# Side-chain replacements in a minibinder against an N-acetyltransferase

The target is 2,3,4,5-tetrahydropyridine-2,6-dicarboxylate N-acetyltransferase from the Patescibacteria group.

Target sequence, possibly a single domain: MGTRFYHPSGIQIGDGTIIGEYATLDGRGRLTIGNHVDMASQVMLYTSEHDLGDAHFSPIIAPVTIEDYVFIGPRSIILPGVTIGKGAIVAAGAVVTKDVPTMTIVGGVPAKEIGKRAGDIGYRLGRAALFR

Starting minibinder sequence: MARIEIDSSGLDPGASIEIETDNGTVLEIVHSEEPLYVDVPSEDVEPIRKMLKATSAMHIKNPVREVR

Folding the sequences together gives this model.
């Protein structure tokens, strides 16, 4: 099973961005991915989900925005309505339920800040993923 | 409708790419040395091209060509 795109007309992907294998990209609620984003394998970006606080589990549809130079580690899940700020890092296996500030490293389930990104993001390699 | 040629010879063996559009197009693309020809709504051509180009398992820069 490989990478799956739902409603690609709702997906924007910037220059130099690489989508890993076995990913799920959900464009139903508008998915905007910026430039030089590096997504490792098995990353899931959802723009729709069910509202667990609603008796009928009505769908929640909300946009996801991944800003420039973000790295998203393998097996991570990004939930509807989340913005991941420029240069942020999502550690492997994280479930991101809230916005991530610029240059911030988050991890865990639910994801919490675990550090800040150092230095110069100009080292990114385009199509080559640095780590999967 | 547009007829497109998809060159999946650069897709890693064992990888697949699945695309479902708003306009009823459902594609599964696997490695093949022979091109795949499909008819899709014209508005689906560019979204399909963009998704295929962005996928790390696809090693061809221009995997989609409109025929004629």
């Amino acid at each position: 099973m490989g990478t799956r795109f739902y409603h690609p007309s709702g997906i924007q992907i910037g220059d130099g961005t690489i989508i890993g294998e076995y990913a799920t990209l959900d464009g139903r609620g508008r998915l905007t991915i910026g430039n030089h984003v590096d997504m490792a394998s098995q990353v899931m970006l959802y723009t729709s989900e069910h509202d667990l606080g609603d008796a009928h589990f009505s769908p929640i549809i909300a946009p996801v925005t991944i800003e420039d130079y973000v790295f998203i580690g393998p097996r991570s899940i990004i939930l509807p309505g989340v913005t991941i700020g420029k240069g942020a890092i999502v550690a492997a296996g994280a479930v991101v339920t809230k916005d991530v500030p610029t240059m911030t490293i988050v991890g865990g389930v639910p994801a919490k800040e675990i550090g800040k990104r150092a230095g110069d993001i100009g080292y990114r390699l385009g199509r080559a993923a640095l780590f999967r | 409708m547009a007829r497109i040629e998809i060159d999946s010879s650069g897709l890693d063996p064992g990888a697949s790419i699945e695309i479902e559009t708003d306009n009823g197009t459902v594609l599964e693309i696997v490695h093949s040395e022979e091109p795949l020809y499909v008819d899709v709504p014209s508005e689906d051509v560019e979204p399909i091209r963009k998704m295929l180009k962005a996928t790390s398992a696809m090693h061809i820069k221009n995997p989609v060509r409109e025929v004629r």

All structures and binding effects described here come from computed models of the complex, not from measurements.

## 1. S42A

The binder replacement S42A is predicted to leave binding about the same. Position 42 lies in helix 1, where neither serine nor alanine makes steady contact with the target, so removing the hydroxyl costs no evident interaction. The starting sequence remains the working design.

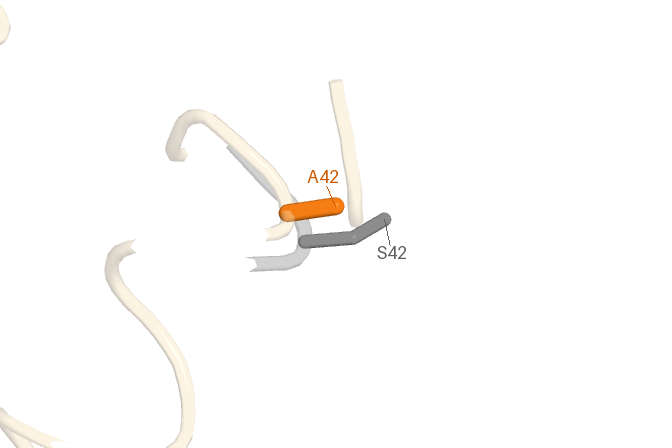
S42A, with no target residue near enough to draw; close-ups show the old side chain in gray, the new one in orange and target residues in blue. Here and below, any dashes link polar atoms that lie close in one sampled model; the description keeps to bonds found in a majority of the models.

## 2. S16V

Predicted binding hardly changes with S16V, in binder strand 2. Serine hydrogen-bonds to the backbone of target G2, whereas nonpolar valine rests against target M1. Both keep a backbone hydrogen bond with target T3, and binder T55 gains contact with target F5. The added packing may simply offset the lost polar contact. The variant is set aside.

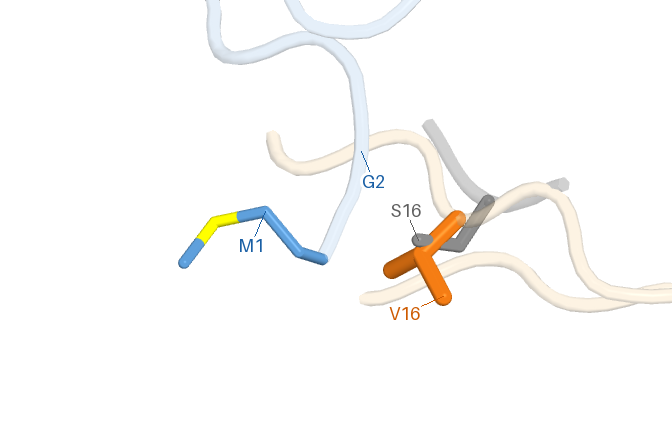
S16V beside target M1 and G2.

## 3. S16V/M58D

Together, S16V/M58D are predicted to strengthen binding. Binder V16 keeps the backbone bond to target T3 but lacks serine's bond to G2, and loop position 58 has no steady target contact as methionine or aspartate. Binder T55 gains packing against target F5, while binder A54 and S56 lose their hydrogen bonds to target I19.

Since S16V alone made little difference, M58D seems to matter in this setting, though the contacts do not explain how. Both replacements enter the working design.

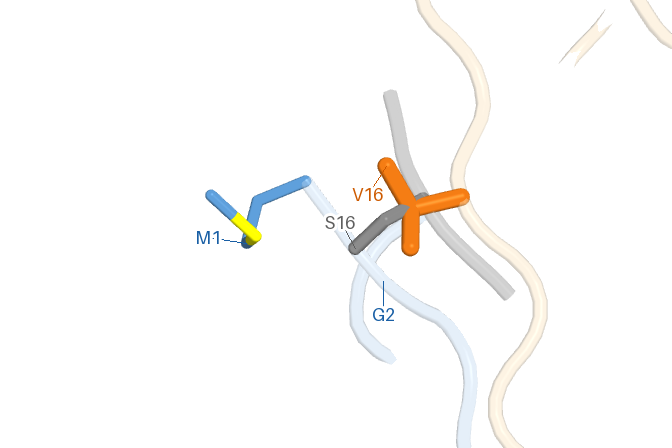
The S16V replacement of this pair, with target M1 and G2.

## 4. E18I

E18I has little predicted effect on binding. At this strand 2 position, isoleucine preserves the backbone bonds to target T3 and F5 and still lies against target R4, but it cannot form glutamate's salt bridge with that arginine. Binder E20 picks up a salt bridge to R4, which may compensate. The working design keeps E18.

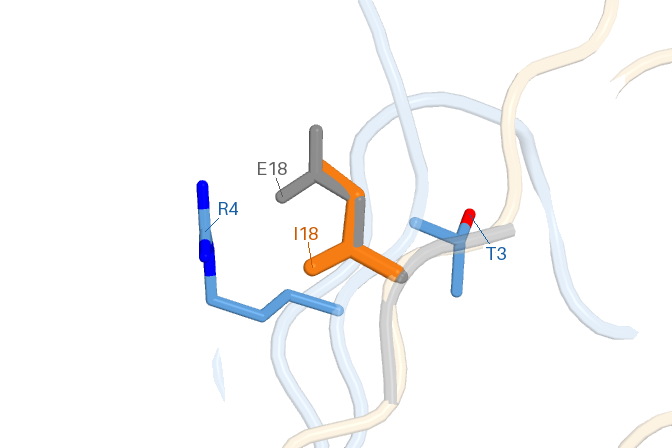
E18I with target T3 and R4.

## 5. E20D

E20D is predicted to strengthen binding greatly. Like glutamate, aspartate at this strand 2 position makes backbone bonds with target F5 and H7 and contacts target Y6. One methylene shorter, it also forms a salt bridge with target R4. Nearby, binder D22 gains packing and hydrogen bonds with target S9, including one to its backbone.

Some packing disappears: binder T21, P47 and T55 lose contact with target P8, S9 and F5, respectively. The shorter acid plausibly places its charge better against R4 while letting the following loop settle onto S9. E20D is carried forward.

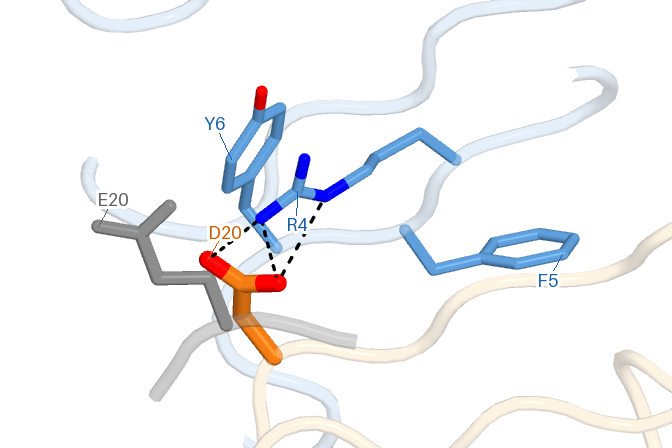
E20D alongside target R4, F5 and Y6.

## 6. D58M

Restoring the original loop residue with D58M is predicted to strengthen binding. Neither side chain holds a steady target contact, but binder S56 recovers its hydrogen bonds to the backbone of target I19, while binder T55 loses packing against that residue.

An indirect effect on the loop's placement could be responsible. However, the opposite replacement accompanied a predicted gain in variant 3, before D20 was present, so the preference at position 58 appears to depend on context. The working design now carries S16V/E20D relative to the start.

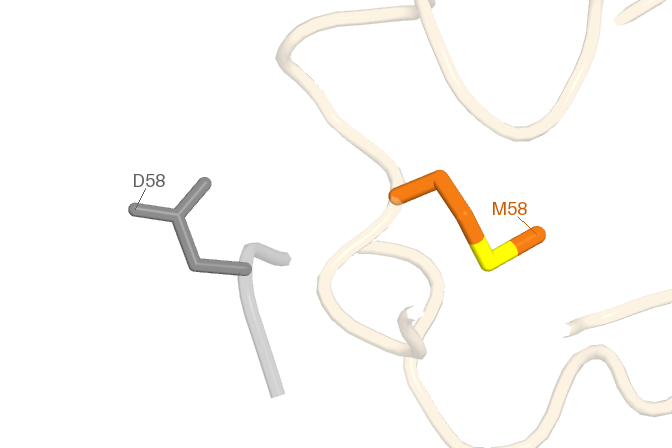
D58M, with the old binder laid onto the new pose and no target residue near enough to draw.

## 7. E18V

With E18V, binding is predicted to stay much as it is. Valine loses the salt bridge to target R4 but retains packing against it, along with the backbone bonds to target T3 and F5. Valine and isoleucine both suit strands, and their similar outcomes suggest that backbone pairing and packing matter more here than charge. The replacement is not adopted.

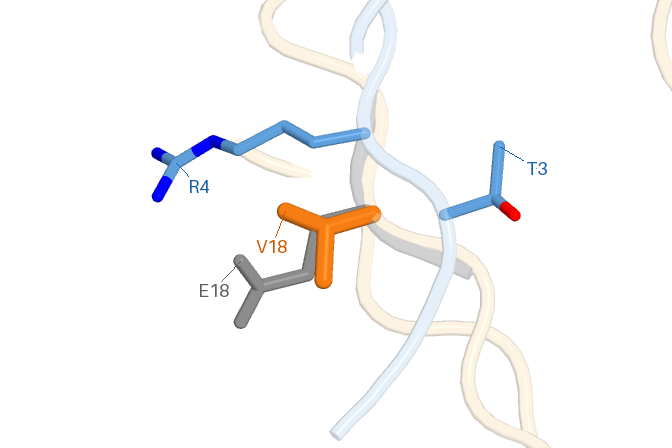
E18V next to target T3 and R4.

## 8. M51I

M51I, in helix 1, is predicted to weaken binding. Methionine spans a hydrophobic patch formed by target F5, P8, I11 and I13, whereas isoleucine reaches only F5 and P8. Binder P47 gains contact with target S9, apparently too little to compensate. A long, flexible side chain seems to cover this patch better than a shorter, branched one, and M51 stays.

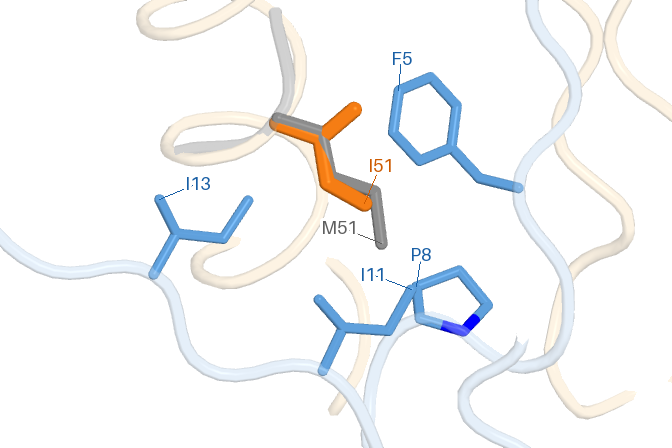
M51I with target F5, P8, I11 and I13.

## 9. K50H

No appreciable change in binding is predicted for K50H. The helix 1 lysine forms a salt bridge with target D15, while the shorter, usually uncharged histidine only grazes target I13. This bridge may contribute little, as often happens when charged groups can interact with water instead. The working design retains K50.

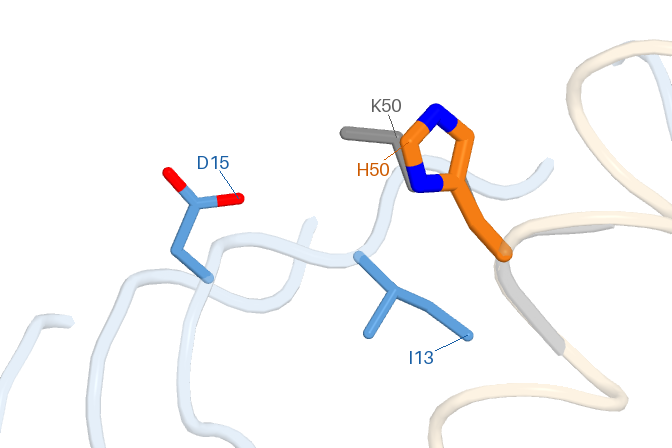
K50H near target I13 and D15.

## 10. D20E/V30T

The pair D20E/V30T is predicted to weaken binding sharply. Binder E20 keeps its backbone pairing and its contact with target Y6, but the salt bridge to target R4 disappears, as do binder D22's contacts with target S9. New packing by binder T21, P47 and A54 does not make up the difference.

Binder loop position 30 has no steady target contact before or after. Because the result mirrors variant 5, D20E is the likelier cause, although V30T is not tested alone. Neither is kept.

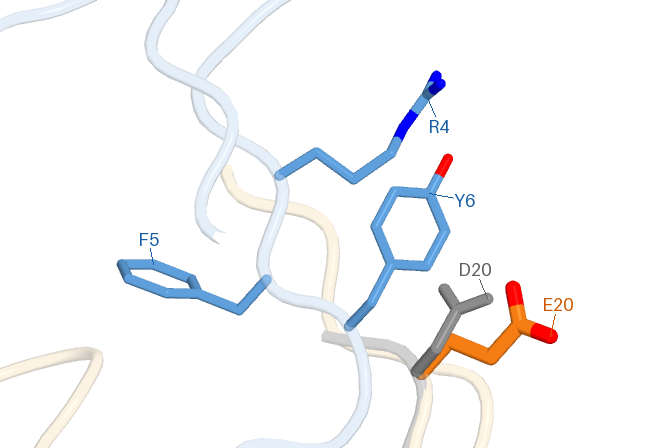
The D20E replacement of this pair, with target R4, F5 and Y6.

## 11. D44G

Binding is predicted to weaken with D44G. From helix 1, aspartate lies against target P8 and hydrogen-bonds to the backbone of target S9. Glycine retains only a glancing contact with P8. Losing these interactions probably accounts for the decline, and glycine's flexibility may also make the helix less stable. D44 remains in place.

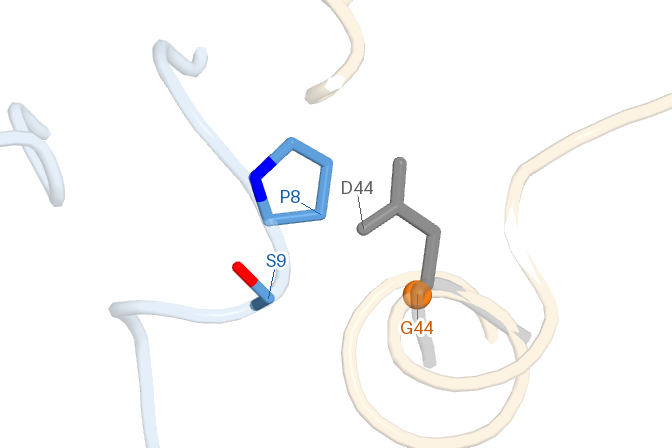
D44G beside target P8 and S9.

## 12. T55R

The loop replacement T55R is predicted to weaken binding. Threonine only brushes target F5 and I19. Arginine spreads across target T3, I19, G20 and E21 and hydrogen-bonds to the backbone of I19, but binder S56 loses its own bonds to that backbone.

The bulky side chain may gain its contacts at the expense of a better arrangement of the loop, which is a reason to check a residue's neighbors whenever it is enlarged. The working design keeps T55.

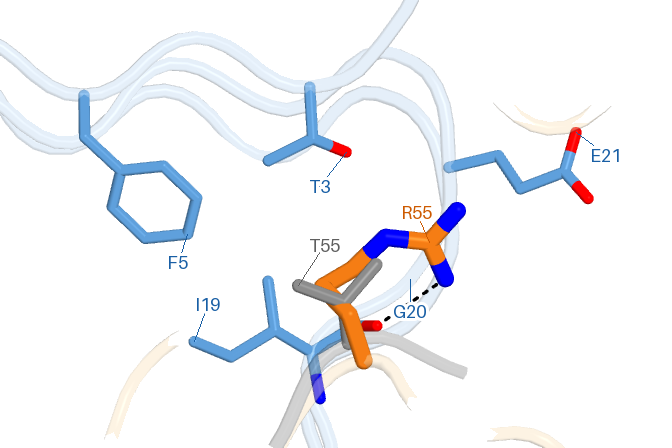
T55R among target T3, F5, I19, G20 and E21.

## 13. I48E/A54V

I48E/A54V is predicted to weaken binding severely. In the working design, binder I48 contacts target P8, and binder A54 sits against target I19 and shares a backbone hydrogen bond with it. The variant cannot be placed reliably on the target, so its contacts are unknown.

Glutamate may put charge in a nonpolar setting, and valine may crowd a close backbone approach. Either helix 1 replacement, or both, could be responsible, and neither goes forward.

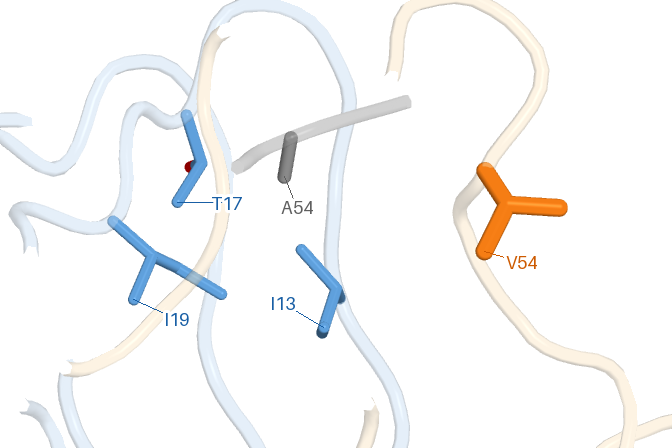
A54V with target I13, T17 and I19, the variant laid onto the earlier design's pose.

## 14. V16L

V16L leaves predicted binding essentially unchanged. Leucine and valine make the same backbone hydrogen bond with target T3, and the larger side chain adds no steady contact. As with S16V alone, this suggests that the position works mainly through its backbone. V16 is retained.

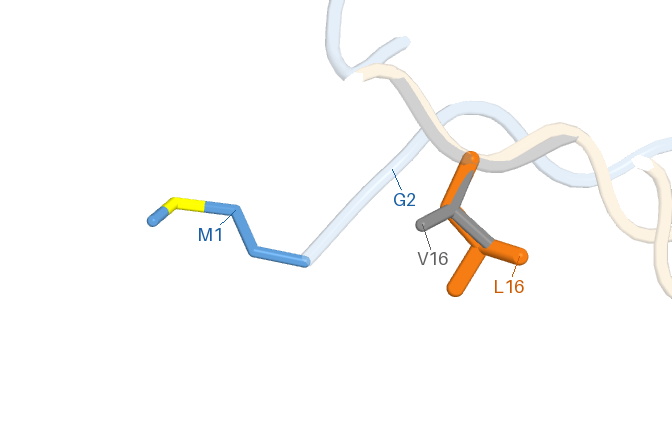
V16L near target M1 and G2.

## 15. D22S/M51I

Combining D22S/M51I is predicted to weaken binding. In the binder loop, serine keeps a hydrogen bond to target S9 but loses aspartate's bond to the S9 backbone and its packing against H7 and S9. Binder I51 contacts target F5, P8 and I13, again missing I11, and binder P47 gains contact with target S9.

M51I alone was already unfavorable, so the cost of D22S, if any, is unresolved. The working design is unchanged.

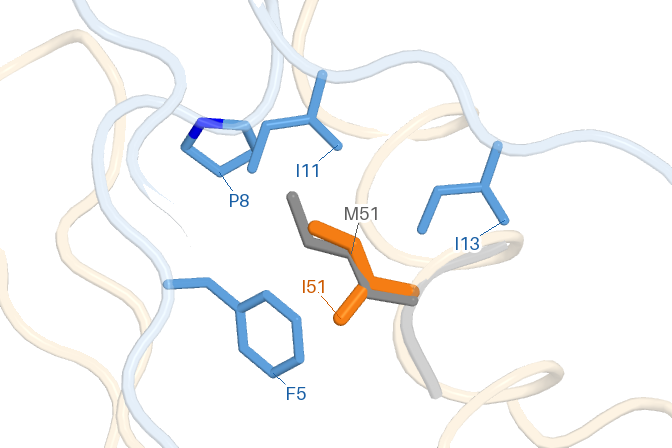
The M51I replacement of this pair, with target F5, P8, I11 and I13.

## 16. D20G/A54E

Binding is predicted to weaken greatly with D20G/A54E, and the modelled complex is too uncertain to assign contacts. Glycine in strand 2 removes the side chain that pairs with target R4 and may loosen the strand. Glutamate in helix 1 adds bulk and charge where alanine met hydrophobic target I19. These possible causes cannot be separated, and both replacements are left behind.

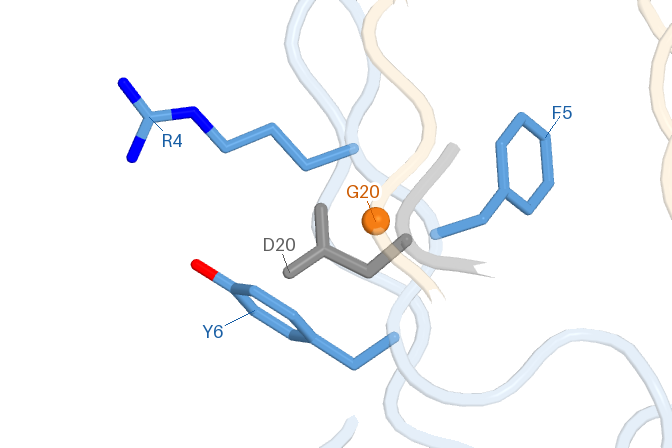
The D20G replacement of this pair, with target R4, F5 and Y6.

## The final design and what the target favors

The best design overall is variant 6, which differs from the start by S16V/E20D. It has a confidently modelled interface and is predicted to bind far more strongly than the starting minibinder.

Final sequence: MARIEIDSSGLDPGAVIEIDTDNGTVLEIVHSEEPLYVDVPSEDVEPIRKMLKATSAMHIKNPVREVR

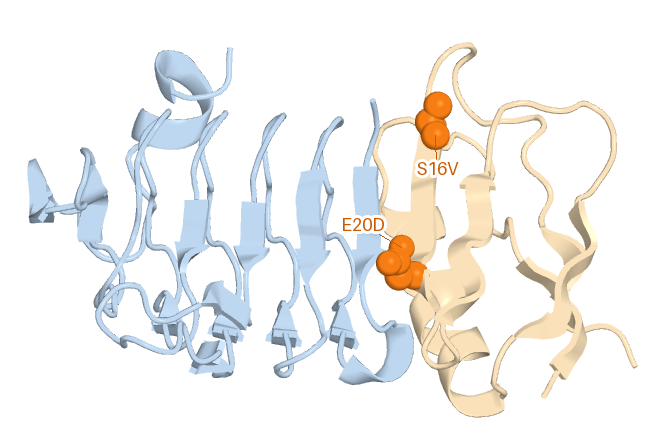
The final complex, with the target pale blue, the binder pale orange and side chains that differ from the start as orange spheres.

The predictions favor a binder strand whose positions 16, 18 and 20 pair with the backbone of target T3, F5 and H7, while binder I17 and I19 supply nonpolar packing around target F5. Position 16 tolerates serine, valine or leucine, and position 18 glutamate, isoleucine or valine. Position 20 is more selective, preferring a short acidic side chain directed toward target R4.

Around target P8 and S9, the favored design offers hydrogen bonds from binder D22 and D44 and nonpolar contact from P47 and I48, with D44 having the most direct support. Binder position 51 favors a long, flexible hydrophobic side chain spanning target F5, P8, I11 and I13. Small binder residues A54 and S56 meet the backbone of target I19. The salt bridges from binder E18 and K50 each appear dispensable.

The predictions argue against lengthening the acid at binder position 20, and against glycine at 44, isoleucine at 51 or arginine at 55. They also strongly disfavor I48E/A54V and D20G/A54E, though that evidence applies only to the pairs.